Client: The target is an acetyltransferase (GNAT) family protein from Actinomycetes: MIHRVSAAEPRLLTLAVRRFGGGGTGAAAFTATPGTIAFVAADGDDVQGWCWGYLLPRPDGTSMLYLHNLEVAPQHRRRGVGRGLLSAFLQAGVRAGARTMFLITGEHNTAARRLYESMGAGLATQGPTVNYWFVLPATE
The starting nanobody, numbered sequentially, is: QVQLQESGGGLVQAGGSLRLSCAASGSISDFFIAGWYRQAPGKQREFVAISLTELTQYAGSVKGRFTISRDNAKNTVYLQMNSLEPEDTAVYYCNVSDDDGEYWGQGTQVTVSA

Backbone model:
């Protein structure tokens, strides 16, 4: 079953962070932050997959949706879990007023690309881009 | 097991219209996603249209010409295809998805002559 995680009940997101993210205690803070959106696919406490991202306001007054992560446990792949998560995320964005969504996936991640394209995603028209990273110092 | 059967394909002149139907053996109200895909000879299957509860999406090449819809009472998903072009020639497949997986029909041939 696909569950939208909220600040009132972040438990499934905590389980998903444990399953896919290696642990941590940030789930409640994440769900309390304005503009965050997360879904967990689970049967009871058996977490099958998750997705999370953001509604991003733009300076021109419009909003866009950003899907940061979508993962499905290997034993649950090809069972519609990924499509269900993506469907729920898209619909949440529409309800929140977003008119576009973007995401980034690995060039060679064939399964993820097939999922997104099968649900109507197209590649960005500006052409190839690269991703740069700064490593920022920890705060005290 | 959900069974899907497409119908409504055929031969049509450019500029014409067809309505494809996809009858389901179970209730289509149980599916979160319904969609149409097509495969032209020698090409990969491509996205045409998808229907979610509050959103529809269309391939750019068919937007404004094709309309996806559902009729829960008849357990049927439709694709209305208007202003058909020879490039729309393909086998069209229905697809639905629920919590357990996705299901495909056998396909129906659409041929658009110049």

Consultant: All the structures and binding outcomes we discuss are computed predictions, not measurements.

Client: What does L52M/L55R/N95D do to the nanobody?

Consultant: Predicted binding is reduced. Originally, CDR2's Leu52 rests against target Ser87 and Gln91, Leu55 covers target Leu90 and Val94, and CDR3's Asn95 hydrogen-bonds to target Arg83. The mutant has no reliable pose, but a charged arginine may suit that hydrophobic helical patch poorly.

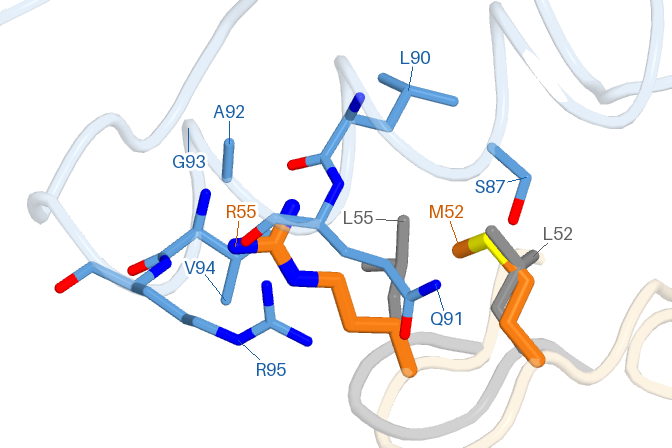
L52M/L55R is overlaid on the earlier pose near target Ser87, Leu90, Gln91 and Val94, with old side chains gray, new ones orange and target residues blue. Here and below, any dashes link polar atoms that lie close in one sampled model; the text follows the consensus of the predictions, so the two can differ.

Client: What about I50L/G101W?

Consultant: Computed binding goes down. In the baseline, still the starting design, Ile50 lies against target Met119, and Gly101 only grazes the target's Arg79 and Gly80 loop. Tryptophan may be too bulky there, though without a dependable pose I cannot assign blame.

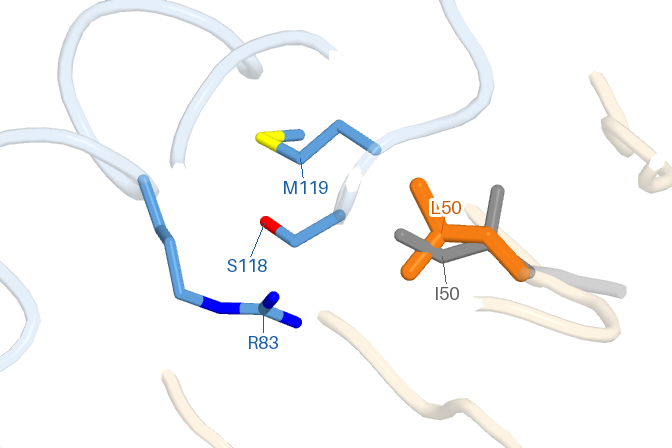
I50L is shown with target Arg83, Ser118 and Met119.

Client: And N95Y/D100W/G101W?

Consultant: The modelled interaction gets weaker, again with no trustworthy placement. Large aromatics replace Asn95, which bonds to target Arg83, and two residues that make little contact. G101W appears in both of these latest mutants, which is suggestive but does not isolate it.

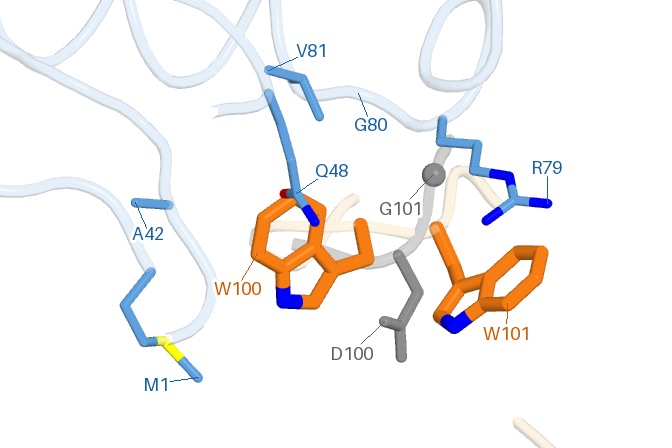
D100W/G101W is shown near target Met1, Arg79, Gly80 and Val81.

Client: How does I33F/Q57L/G101D fare?

Consultant: Predicted affinity is higher, so this becomes the baseline. In CDR1, Ile33 packs against target Arg83 and Ser87, whereas Phe33 spans Arg83 and Met119. The binder's neighboring Phe32 also settles onto target Arg83, Gly84 and Ser87. Positions 57 and 101 remain marginal, so fuller aromatic coverage of the helix is a plausible explanation, though the substitutions are not separated.

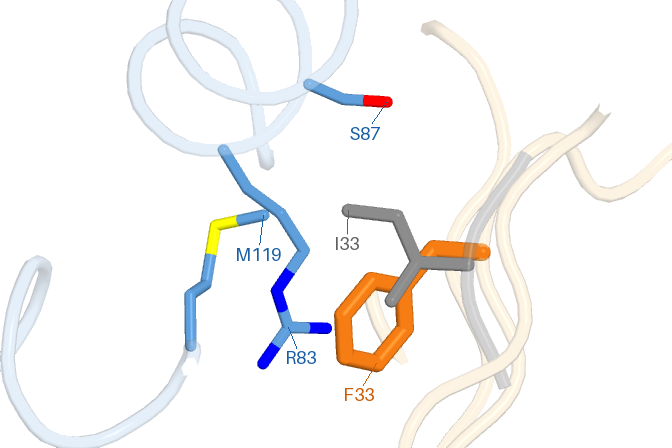
I33F is shown with target Arg83, Ser87 and Met119.

Client: What happens with F32Y/L55V?

Consultant: Computed binding goes up, and both substitutions carry forward. Tyr32 keeps the phenylalanine's packing and adds a hydrogen bond to the backbone of target Gly84, a use for tyrosine's extra hydroxyl. Leu55 in the outgoing baseline contacts target Val94, while the shorter Val55 meets both Gln91 and Val94. Either change could contribute.

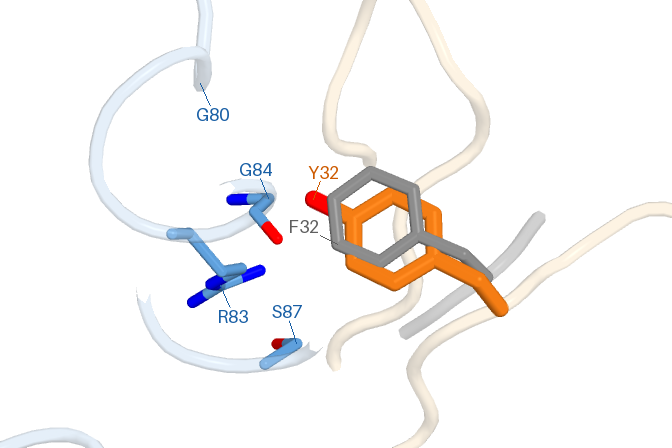
F32Y is shown with target Gly80, Arg83, Gly84 and Ser87.

Client: What do you see for I50L/S97D/D99Y?

Consultant: The modelled interaction gets stronger, making this the new baseline. Ser97's hydrogen bond to target Arg83 becomes a salt bridge from Asp97. Asp99 has no lasting contact, but Tyr99 lies against target Ile2 and Gly84, probably helped by glycine leaving room for a ring. Leu50 keeps the contact with target Met119, although Phe33 loses its own. Evidently I50L is tolerated in this setting.

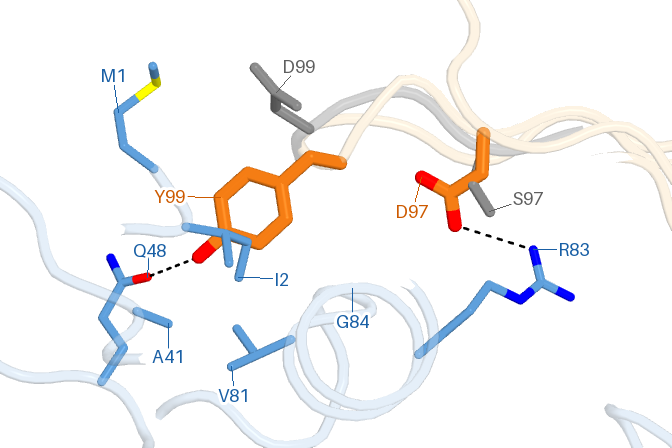
S97D/D99Y is shown with target Ile2, Arg83 and Gly84.

Client: How about E54D/E102N?

Consultant: Predicted affinity is lower. Like Glu54, Asp54 has a backbone hydrogen bond to target Gln91 and a salt bridge to Arg95. Neutral Asn102, however, gives up Glu102's salt bridge and only brushes target Arg83. That lost charge pairing is the likelier cost, and the baseline stays.

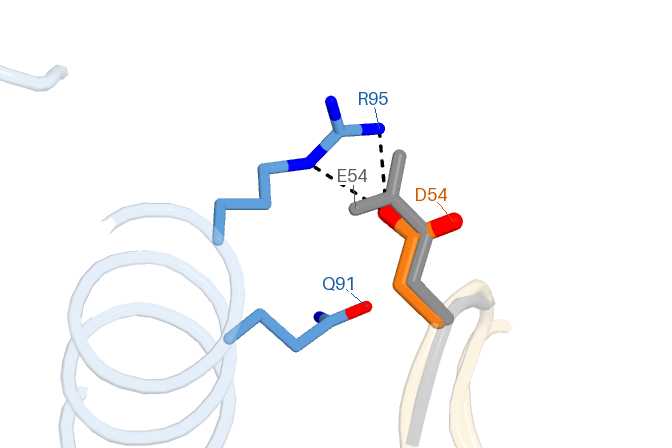
E54D is shown with target Gln91 and Arg95.

Client: What comes of L50P/T53V/Y99F?

Consultant: Computed binding goes down sharply, and no credible pose emerges. In the baseline, Leu50 meets target Met119, Thr53's backbone bonds to Gln91, and Tyr99 covers Ile2 and Gly84. Proline could distort the strand leading into CDR2, but the other substitutions may matter too.

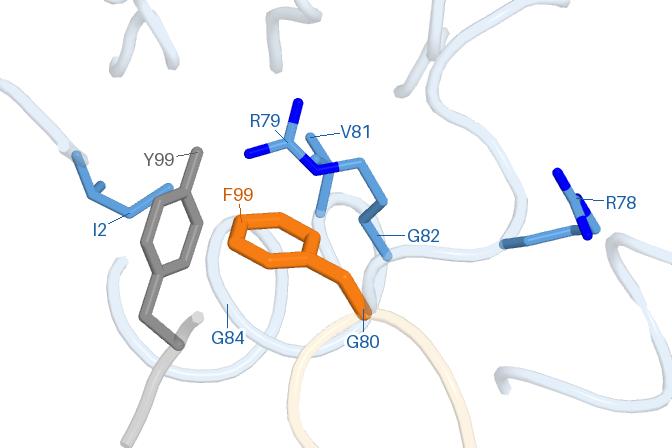
Y99F is overlaid on the earlier pose near target Ile2, Gly80 and Gly84.

Client: And T53N/Y99D?

Consultant: Predicted binding is greatly reduced. Asn53 preserves the backbone bond to target Gln91, but Asp99 loses the tyrosine's packing on Ile2 and Gly84. The binder's Asp100 gains a backbone hydrogen bond to target Arg78, and Glu102 a salt bridge to Arg79, yet these apparently fail to compensate.

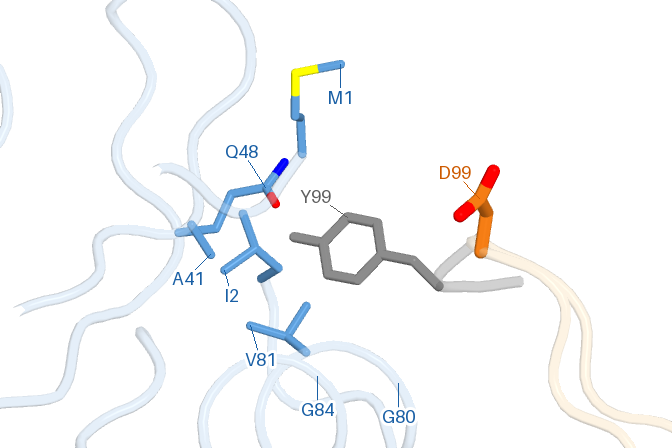
Y99D is shown with target Met1, Ile2 and Gly84.

Client: What about S29D/L50I/Y99D?

Consultant: The modelled interaction gets weaker. Position 29 makes no stable contact either way, and Ile50 still meets target Met119. The binder's Leu52 gains Met119, while its Phe47 loses target Ser118. Asp99 merely skims target Met1, so the missing ring is again a suspect. The contacts do not clearly explain why this drop is smaller than the previous one.

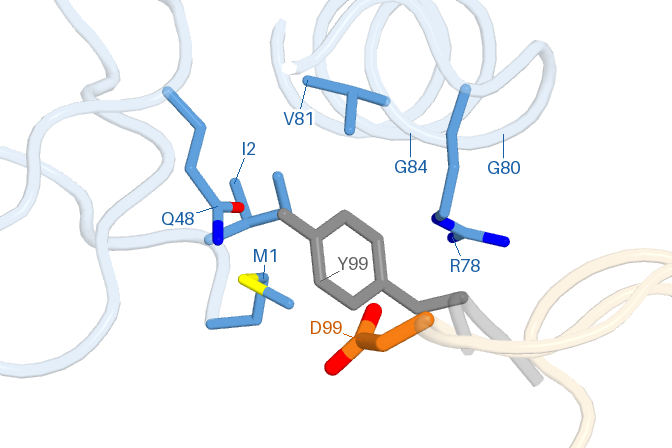
Y99D is shown near target Met1, Ile2, Gly80 and Gly84.

Client: How does L50M/D97A/Y99W compare?

Consultant: Predicted affinity is much lower. Met50 retains target Met119, which Phe33 also regains, and Trp99 still covers target Ile2 and Gly84. The clear loss is Asp97's salt bridge, since alanine hardly reaches target Arg83. I infer that preserved packing does not replace that charge.

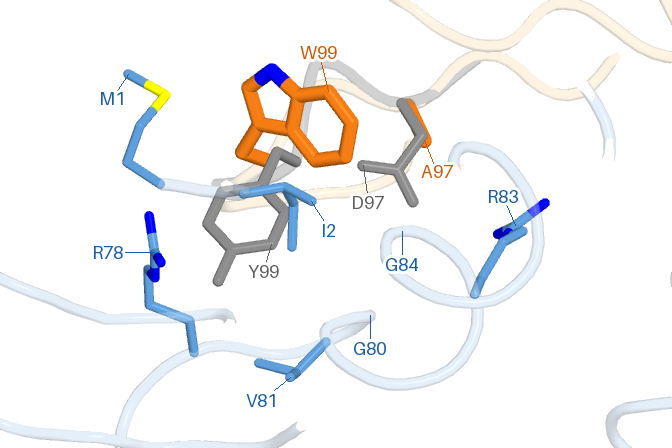
D97A/Y99W is shown with target Ile2, Arg83 and Gly84.

Client: What does L50E/L57F/D97H give?

Consultant: Computed binding goes down steeply, leaving the placement uncertain. Glutamate would put a charge where Leu50 meets hydrophobic target Met119, and histidine removes Asp97's acidic partnership with Arg83. Both could hurt. The extra bulk replacing Leu57, which only grazes target Leu90 and Met119, is harder to judge.

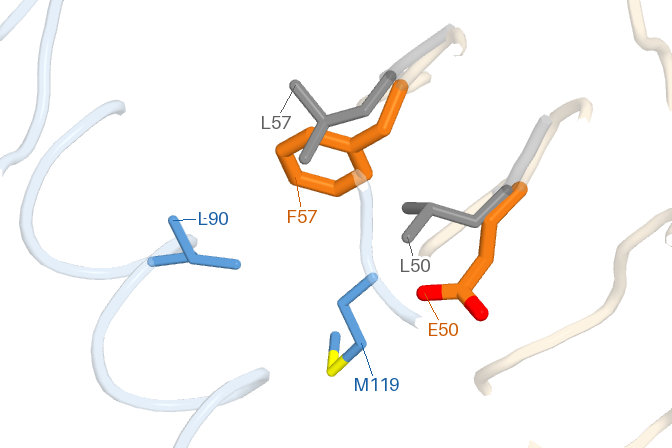
L50E/L57F is overlaid on the earlier pose beside target Leu90 and Met119.

Client: And L57I/N95P/Y99F?

Consultant: The modelled interaction gets far weaker, with no convincing pose. Proline cannot reproduce Asn95's side-chain hydrogen bond to target Arg83 and may disturb the base of CDR3. The changes to peripheral Leu57 and to Tyr99 are chemically milder, but Y99F has now accompanied two large drops, so I cannot call it harmless.

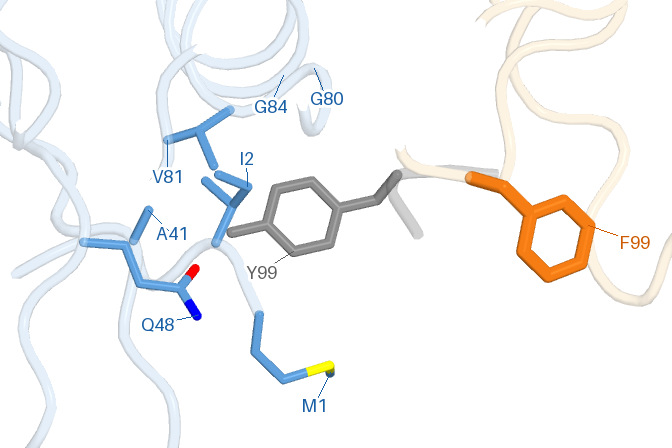
Y99F is overlaid on the earlier pose near target Met1, Ile2 and Gly84.

Client: What is the result of L52E/Y99N?

Consultant: Predicted binding is heavily reduced, and the mutant cannot be placed reliably. Polar side chains replace Leu52, which lies on target Ser87 and Gln91, and Tyr99, which lies on Ile2 and Gly84. Losing close packing at both sites is a reasonable guess at the cause.

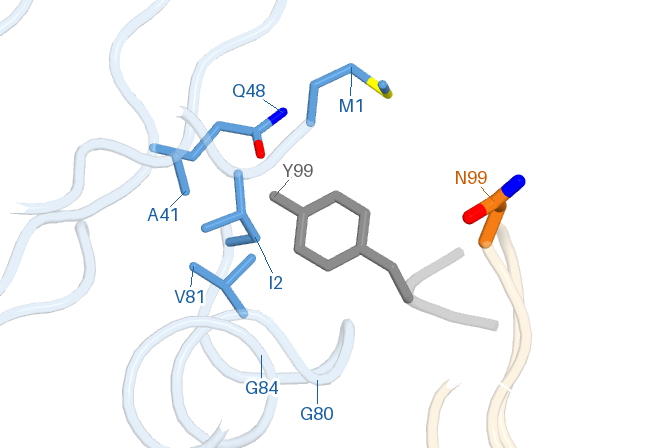
Y99N is overlaid on the earlier pose near target Ile2, Val81 and Gly84.

Client: How about V55M/Y99M/E102V?

Consultant: Computed binding goes down a long way. Met55 adds target Leu90 to valine's contacts, and Met99 keeps Ile2 while trading Gly84 for Gly80. The binder's Phe33 and Leu52 also gain target Ser87 and Met119, respectively. But Val102 loses the salt bridge to target Arg83, which may outweigh the added packing.

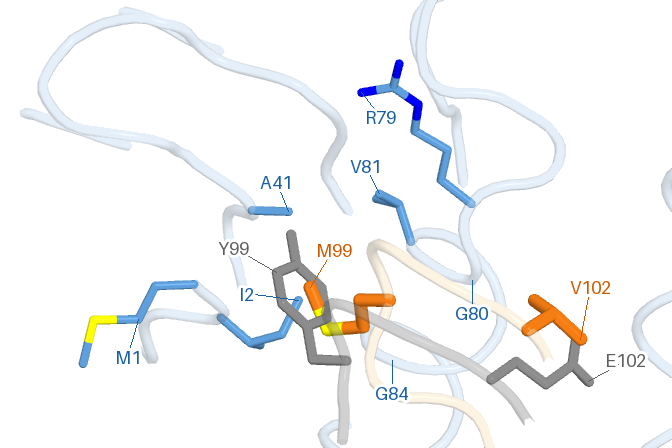
Y99M/E102V is shown with target Ile2, Arg79, Gly80 and Gly84.

Client: What happens with L57V/E102L?

Consultant: Predicted affinity is far lower. Position 57 stays marginal, and Leu102 rests against target Arg83 without glutamate's salt bridge. Asn95 also loses its hydrogen bond to that arginine, and Tyr99 slips off target Ile2. Every replacement of Glu102 accompanies a decline, suggesting that its charge helps hold CDR3 in place.

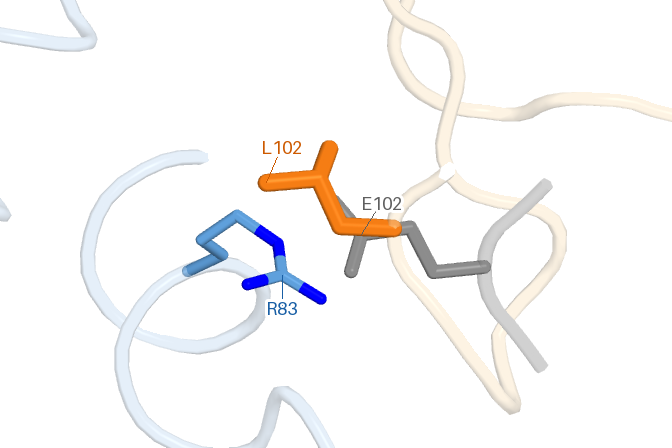
E102L is shown with target Arg83.

Client: Which design is best overall?

Consultant: The baseline reached with I50L/S97D/D99Y, which also carries I33F/Q57L/G101D and F32Y/L55V. Its predicted binding is greatly improved over the start, with moderate confidence in the modelled interface.
Its sequence is: QVQLQESGGGLVQAGGSLRLSCAASGSISDFYFAGWYRQAPGKQREFVALSLTEVTLYAGSVKGRFTISRDNAKNTVYLQMNSLEPEDTAVYYCNVDDYDDEYWGQGTQVTVSA

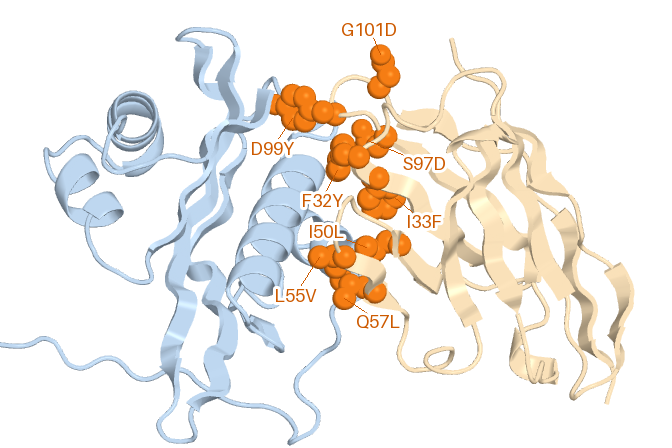
The final complex is shown with the target pale blue, the binder pale orange and side chains differing from the start as orange spheres.

Client: So what does this target want from a binder?

Consultant: The predictions favor surrounding target Arg83 with acidic Asp97 and Glu102, hydrogen-bonding Asn95, and the rings of Tyr32 and Phe33. They also favor Tyr32's hydroxyl reaching the target's Gly84 backbone, and Tyr99 covering target Ile2 and Gly84.

Further along that helix, the preferred design places aliphatic Leu52 and Val55 against target Ser87, Gln91 and Val94, bonds the backbone of binder positions 53 and 54 to Gln91, and pairs acidic Glu54 with Arg95. At the target's Ser118 to Gly120 patch, hydrophobic Leu50 and Phe47 supply packing, while Tyr37 bonds to the Ser118 backbone. The framework residues Tyr37 and Phe47 are never varied.

The predictions disfavor removing the acids at binder positions 97 and 102, replacing Tyr99, putting charges at 50, 52 or 55, proline at 50 or 95, and tryptophan at 101. Because every mutant combines substitutions, these preferences remain inferences.